# Nanobody mutations at the surface of a bacterial toxin

Target, a bacterial toxin or one of its domains: MKFEWDEAKNSVLKKTRNVCFEDVLVAMSEDRLLDVVPHHNQERYAHQKLFIVKIRAYVYYVPFVEDDEKIFLKNIIPSRKYQKYYTQEKSNG

Starting nanobody: QVQLVESGGGLVQPGGSLRLSCAASGFRAIFMTKNWYRQVPGQGLEWVTSINFFGKTKYADSVKGRFTVSRDNPKSTVSLQMNSLKPEDTGVYYCMAGFRGPGGYEHWGQGTQVTVSS

Folding the sequences together gives this model.
């Protein structure tokens, strides 16, 4: 299975959020893939799913689509929901 | 919905080989780390091996060099090649899949019996 993305989008993410799609692949390979879920807005984003990943100290969701044994990564967005969940677990621990 | 089904267990003589298979259904299962566990008579459930989405493997010391885990993403299967089997490898082998996150659910197959006996 092959990962692809728009390199122009990747450059914007590096500049504006200090993350890139390569960081997603590293996180997944190092067992920091936390969940995979359907996109919450199926009416607008049908066929999209989200990787939930931890990159460094923060948790992101990564919308993606699959096509012919390929995975196309679309964005990397901070996840307040999953970040809060991890903080709450540490406090209670 | 994630479902896991093991197969390939059986009776084999010491020194023999078996190949177990775990067929996974459900989209999420493709990305989950897959694990093999075994329930050995007289012992608790013990972890045997794991393989993540990218093919990174880990093995319990008791099986290193004898067991090889592999995966086939197009077929959504994970295989466990067991060589140089010993009587102490006898047990029920379970496929388990999950994510590392604290909210991740463990999904278990029904198990497949492996018996190593002369």
């Amino acid at each position: 299975m092959k990962f692809e993305w728009d390199e122009a989008k990747n450059s914007v993410l590096k500049k504006t959020r200090n993350v890139c799609f390569e960081d997603v692949l590293v996180a997944m390979s190092e067992d920091r893939l936390l969940d995979v879920v359907p996109h919450h807005n199926q009416e607008r984003y049908a066929h999209q799913k989200l990787f939930i990943v931890k990159i460094r100290a923060y948790v992101y969701y990564v919308p993606f689509v699959e096509d012919d044994e390929k995975i196309f990564l679309k964005n990397i967005i901070p996840s307040r929901k999953y970040q809060k969940y991890y903080t709450q677990e540490k406090s209670n621990g | 919905q994630v479902q896991l089904v093991e197969s390939g267990g059986g009776l084999v003589q010491p020194g023999g080989s078996l190949r177990l298979s775990c067929a996974a259904s459900g989209f999420r299962a493709i990305f989950m780390t897959k694990n093999w566990y075994r329930q050995v008579p007289g012992q608790g459930l013990e972890w045997v091996t794991s393989i993540n989405f990218f093919g990174k493997t880990k093995y319990a010391d008791s099986v290193k060099g004898r067991f090889t885990v592999s995966r086939d993403n197009p077929k959504s299967t994970v295989s466990l090649q067991m060589n140089s089997l010993k009587p102490e490898d006898t047990g029920v082998y379970y496929c388990m899949a999950g994510f590392r996150g604290p909210g991740g659910y463990e999904h278990w197959g029904q198990g497949t019996q492996v018996t190593v006996s002369s």

The site spans a target strand around Leu34 to Val36, neighboring strands bearing Phe3, Phe51, Phe64 and Ile71, and helices carrying Met28, Ser29, Tyr85 and Tyr86. It is largely hydrophobic, with acidic groups at Asp31 and Asp35. The nanobody meets it with all three complementarity-determining loops (CDRs).

All structures and outcomes here are model predictions, not experimental results. Numbering runs sequentially along each chain rather than following an antibody scheme. Each variant is built on and compared with the baseline, the best design up to that point.

## Phe54 to Trp and Phe99 to Arg

This double mutation ranks far worse, and the model cannot place the variant reliably. In the baseline, CDR2's Phe54 rests against target Phe3, Met28 and Ser29, while CDR3's Phe99 lies along target Leu33 to Val36. Extra bulk at the first site or charge at the second could be responsible.

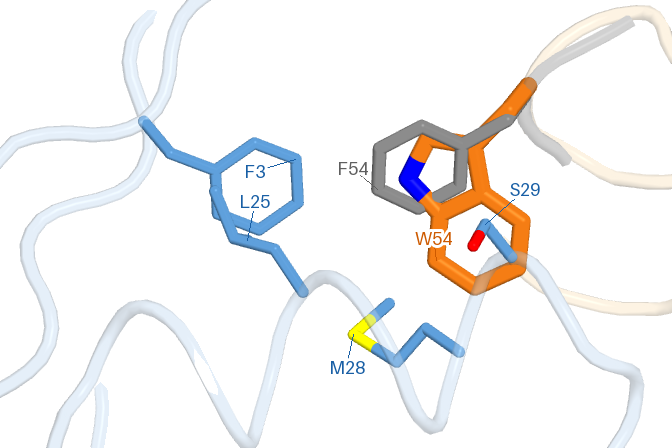
Phe54 to Trp, overlaid on the earlier pose near target Phe3, Met28 and Ser29, with the old side chain gray, the new one orange and target residues blue. Here and below, any dashes link polar atoms that lie close in one sampled model; the text goes by what most predictions agree on, which may be fewer bonds.

## Phe53 to Leu

Replacing Phe53 with Leu leaves the ranking about the same. This CDR2 residue trades contact with target Phe3 and Met28 for contact with target Met1, suggesting that its ring is dispensable. The baseline keeps Phe53.

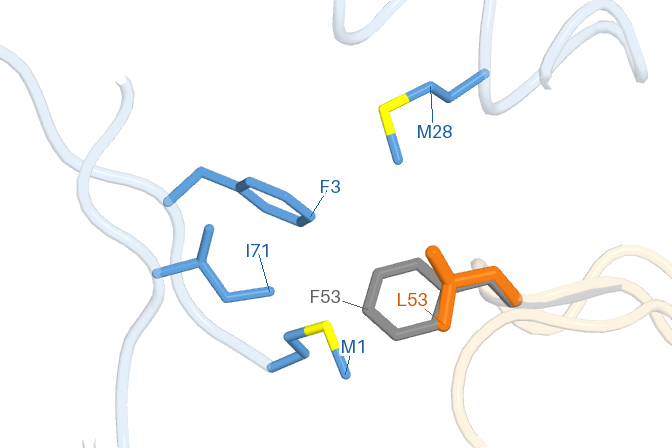
Phe53 to Leu beside target Met1, Phe3, Met28 and Ile71.

## Gly103 to Tyr

Tyr in place of CDR3's Gly103 is expected neither to help nor to hurt. Glycine only grazes target Tyr85, whereas tyrosine reaches target Glu89. That gain may be offset elsewhere: binder Lys58 loses its salt bridge to target Asp31, and binder Pro102 leaves target Tyr85 and Tyr86. Gly103 stays.

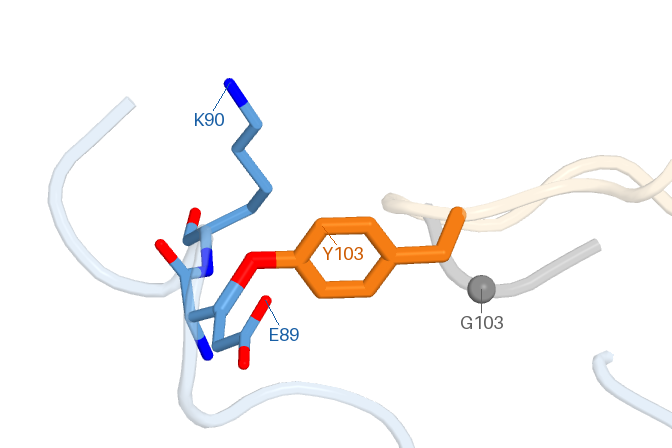
Gly103 to Tyr near target Glu89 and Lys90, with the old binder overlaid on the new pose.

## Phe54 to Met and Phe99 to Leu

Together, these mutations rank better and become the baseline. Met54 keeps the contacts with target Phe3, Met28 and Ser29, where its flexible chain may fit more comfortably than a ring. Leu99 retains target Leu33 to Asp35 but misses Val36, and binder Phe31 loses target Ile71. The contacts do not explain the gain, and neither mutation can be credited alone.

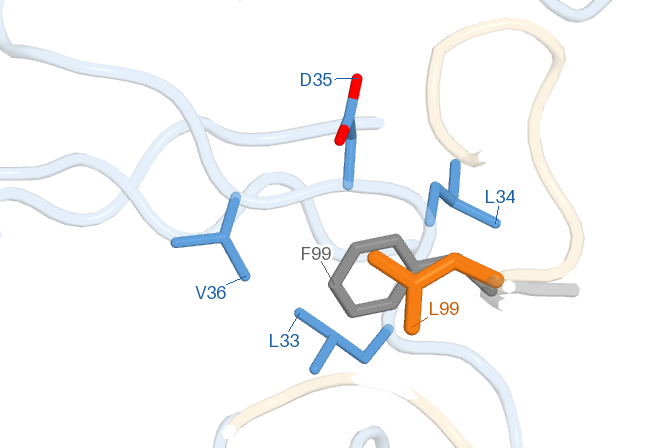
Phe99 to Leu along target Leu33 to Val36.

## Pro102 to Leu

Changing Pro102 to Leu makes little difference to the ranking. Contact at this CDR3 position shifts from target Tyr86 to Tyr85, apparently an even exchange of one aromatic partner for another. Pro102 is retained.

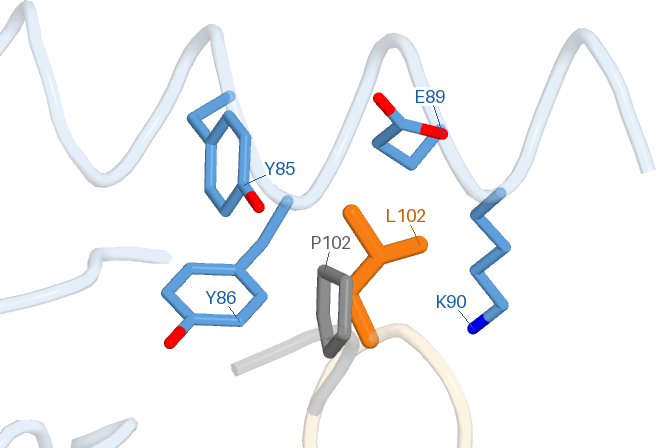
Pro102 to Leu near target Tyr85, Tyr86, Glu89 and Lys90.

## Met54 to Ile

Ile at binder position 54 is predicted to destabilize the complex and is not adopted. It touches the same target residues as Met: Phe3, Met28 and Ser29. Shape may be the difference, since Ile branches right next to the backbone, unlike Met or the original Phe.

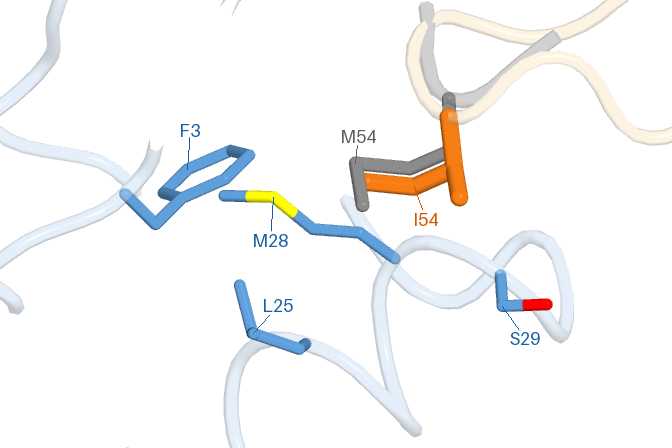
Met54 to Ile against target Phe3, Leu25, Met28 and Ser29.

## Arg28 to Met and Arg100 to Leu

The variant carrying both mutations ranks worse and is set aside. CDR1's Arg28 forms a salt bridge with target Asp35 and a hydrogen bond to the target Val36 backbone; Met makes neither, lying instead against target Val36, Val37 and Lys49. In CDR3, Arg100 contacts target Asp31, whereas Leu only brushes target Leu34.

Binder Phe27 also gives up target Val37 and Pro38 and gains Glu66. The new methionine may be competing for its space, although the two mutations' effects cannot be separated.

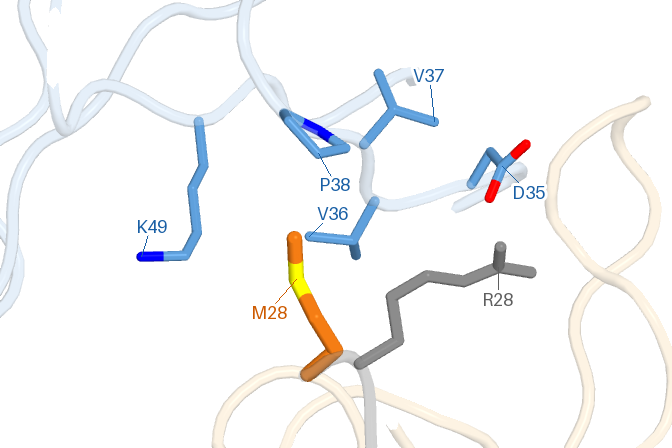
Arg28 to Met near target Asp35 to Pro38 and Lys49.

## Phe27 to Leu

Mutating CDR1's Phe27 to Leu is expected to hurt. The ring covers target Val37, Pro38 and Lys49, while leucine keeps only a faint touch on Lys49. The smaller side chain probably cannot span this patch, and Phe27 stays.

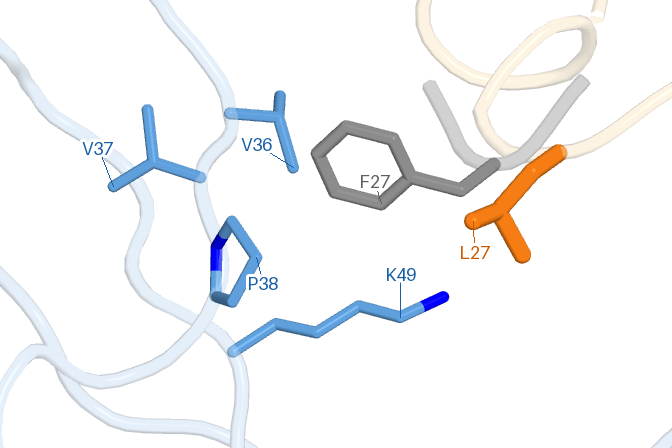
Phe27 to Leu beside target Val36, Val37, Pro38 and Lys49.

## Gly103 to Ile

With Ile replacing Gly103, the ranking is essentially unchanged. Glycine makes glancing contact with target Asp35 and Tyr86, and isoleucine finds no lasting partner. The position appears peripheral, and the baseline stands.

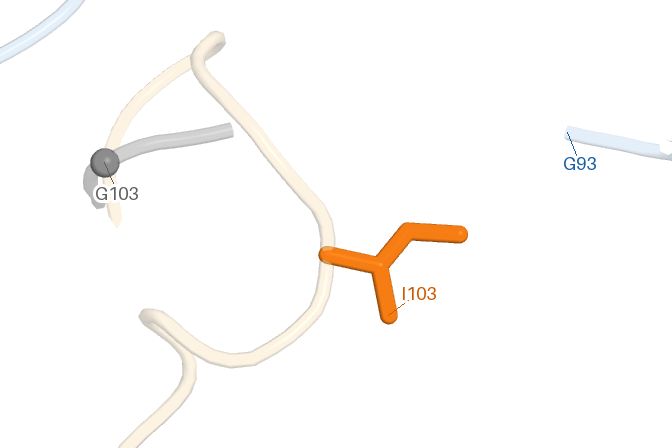
Gly103 to Ile with target Gly93, the old binder overlaid on the new pose.

## Arg28 to Ala

Shortening binder Arg28 to Ala is predicted to stabilize the complex, and this variant becomes the baseline. The salt bridge to target Asp35 and the hydrogen bond to the target Val36 backbone disappear, but nonpolar contact with Val36 remains. Binder Phe31 also regains target Ile71.

A small residue may let CDR1 settle more closely. Arginine's polar bonds may also fail to repay the cost of ordering and desolvating a long, charged side chain.

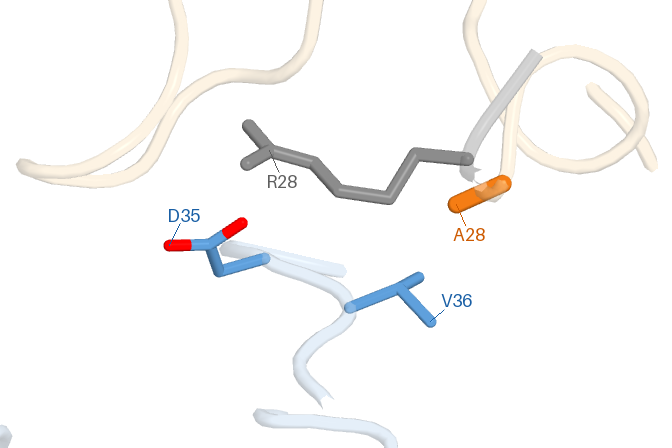
Arg28 to Ala beside target Asp35 and Val36.

## Ala28 to Gly and Arg100 to Pro

This pair ranks about level with the baseline and is not carried forward. Gly28 lacks alanine's steady contact with target Val36. Pro100 rests against target Leu34, replacing arginine's contact with target Asp31 and its hydrogen bond to that residue's backbone. The changes may each be minor, or they may cancel.

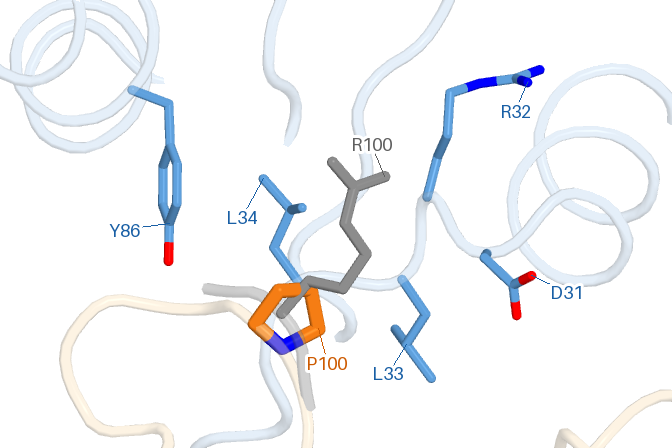
Arg100 to Pro near target Asp31 to Leu34 and Tyr86.

## Phe31 to Arg, Asn52 to Asp, Arg100 to Phe and Gly101 to Ser

These four mutations rank far worse, leaving no dependable model of the complex. In the baseline, CDR1's Phe31 nestles among target Val36, Phe51, Phe64, Glu66 and Ile71. CDR2's Asn52 hydrogen-bonds to target Asp31 and the backbone of target Met28 and Ser29. Binder Arg100 engages target Asp31, and binder Gly101 shares a backbone hydrogen bond with target Leu34.

Burying arginine in a mostly hydrophobic pocket and placing one aspartate beside another are plausible penalties, but neither is isolated. The baseline is unchanged.

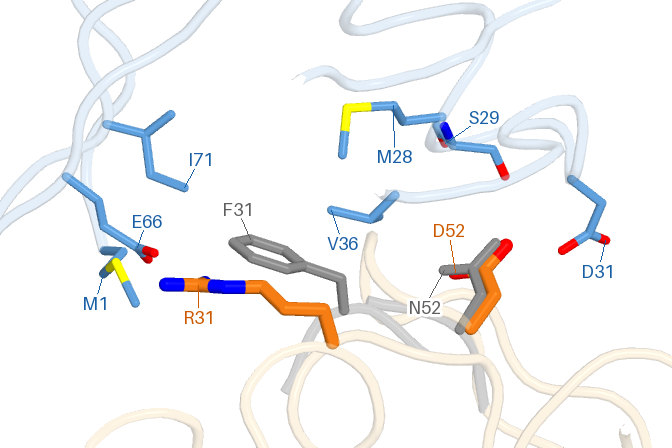
Phe31 to Arg and Asn52 to Asp, overlaid on the earlier pose near target Met28, Ser29, Asp31, Val36 and Ile71.

## Asn52 to Arg and Met54 to Tyr

Combining these CDR2 mutations is expected to hurt greatly, and both are dropped. The variant's position on the target is unresolved. Arginine could complement target Asp31 but may be too long to reproduce asparagine's hydrogen bonds. Tyrosine brings a hydroxyl toward target Phe3 and Met28, where the Phe and Met of the baselines bring none. Either could be at fault.

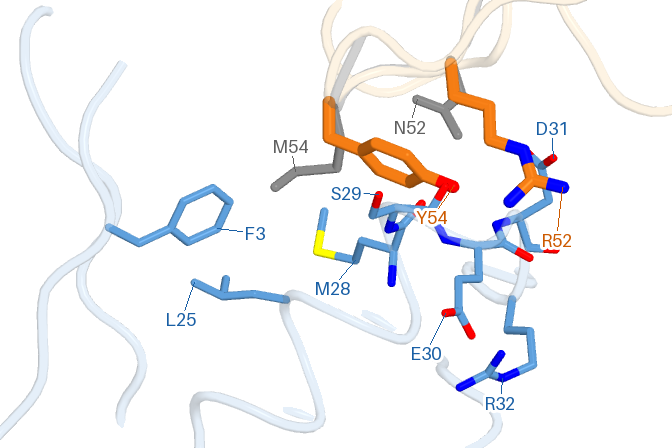
Asn52 to Arg and Met54 to Tyr, overlaid on the earlier pose near target Phe3 and Met28 to Arg32.

## Phe27 to Tyr and Phe31 to Ile

Mutating both CDR1 phenylalanines in this way ranks far worse, with no trustworthy placement. Tyr27 adds a hydroxyl where Phe meets target Val37, Pro38 and Lys49. Ile31 may underfill the pocket around target Phe51, Phe64 and Ile71. Their separate effects are unknown, and both phenylalanines remain.

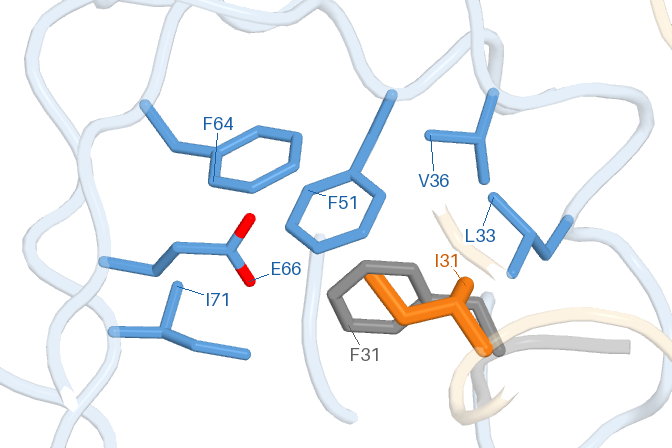
Phe31 to Ile, overlaid on the earlier pose among target Val36, Phe51, Phe64 and Ile71.

## Leu99 to Phe, Arg100 to Ala, Pro102 to Tyr and Gly103 to Pro

This remodeled CDR3 ranks better and replaces the baseline. Restoring Phe99 recovers target Val36 alongside Leu33 to Asp35. Ala100 gives up target Asp31 but forms a backbone-to-backbone hydrogen bond with target Leu33. Where Pro102 touches target Tyr85, Tyr102 lies against target Tyr86, Gln88 and Lys90 and bonds backbone to backbone with Tyr86. Pro103 loses glycine's slight touch on target Asp35 but may stiffen the loop.

Broader packing and added backbone pairing plausibly explain the gain, which belongs to the four mutations as a group.

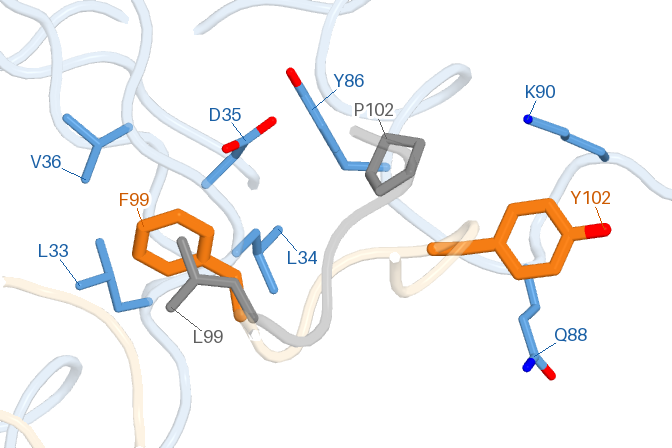
Leu99 to Phe and Pro102 to Tyr with target Leu33 to Val36, Tyr86, Gln88 and Lys90.

## Met54 to Ser

Ser in place of binder Met54 is predicted to destabilize the complex severely, and no reliable binding arrangement emerges. A short, polar side chain probably leaves the surface around target Phe3, Met28 and Ser29 uncovered. Met54 is kept.

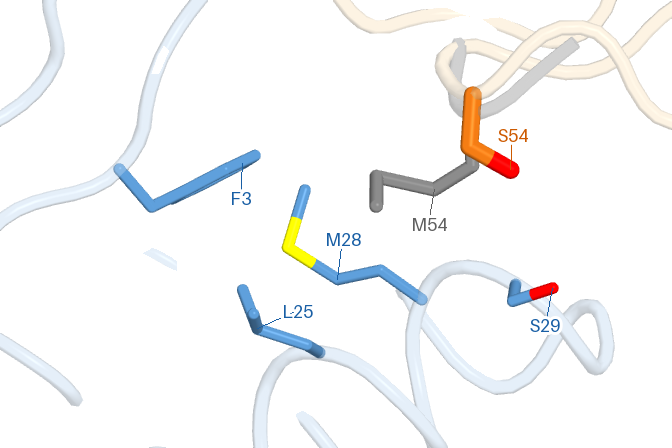
Met54 to Ser, overlaid on the earlier pose near target Phe3, Leu25, Met28 and Ser29.

## The final design

The best design overall has this sequence: QVQLVESGGGLVQPGGSLRLSCAASGFAAIFMTKNWYRQVPGQGLEWVTSINFMGKTKYADSVKGRFTVSRDNPKSTVSLQMNSLKPEDTGVYYCMAGFAGYPGYEHWGQGTQVTVSS

It differs from the start at Ala28, Met54, Ala100, Tyr102 and Pro103. It ranks far better, and its interface is predicted with confidence.

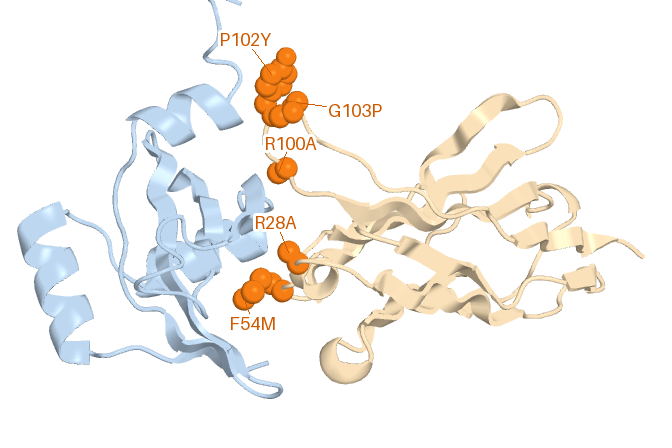
The final complex, with the target pale blue, the binder pale orange and side chains that differ from the start as orange spheres.

## What this target wants from a binder

The predictions favor hydrophobic coverage supported by backbone hydrogen bonds. In CDR1, they favor Phe27 over target Val37 and Pro38, and a small residue at binder position 28, even at the cost of a salt bridge. Binder Phe31 fills the pocket by target Phe51, Phe64 and Ile71, though it is never mutated alone.

In CDR2, position 54 favors a sizable nonpolar residue such as Met against target Phe3 and Met28, while position 53 accepts Phe or Leu. Binder Asn52 and Lys58 supply polar partners for target Asp31.

In CDR3, the favored arrangement has a hydrophobic residue at 99, backbone bonds from Ala100 and Gly101 to target Leu33 and Leu34, and Tyr102 against target Tyr86. Position 103 tolerates varied side chains.

The clearest changes to avoid are Leu at binder position 27 and Ile or Ser at 54. Charge at 31, 52 or 99 and larger aromatics at 54 are also suspect, but that evidence comes only from combined mutations.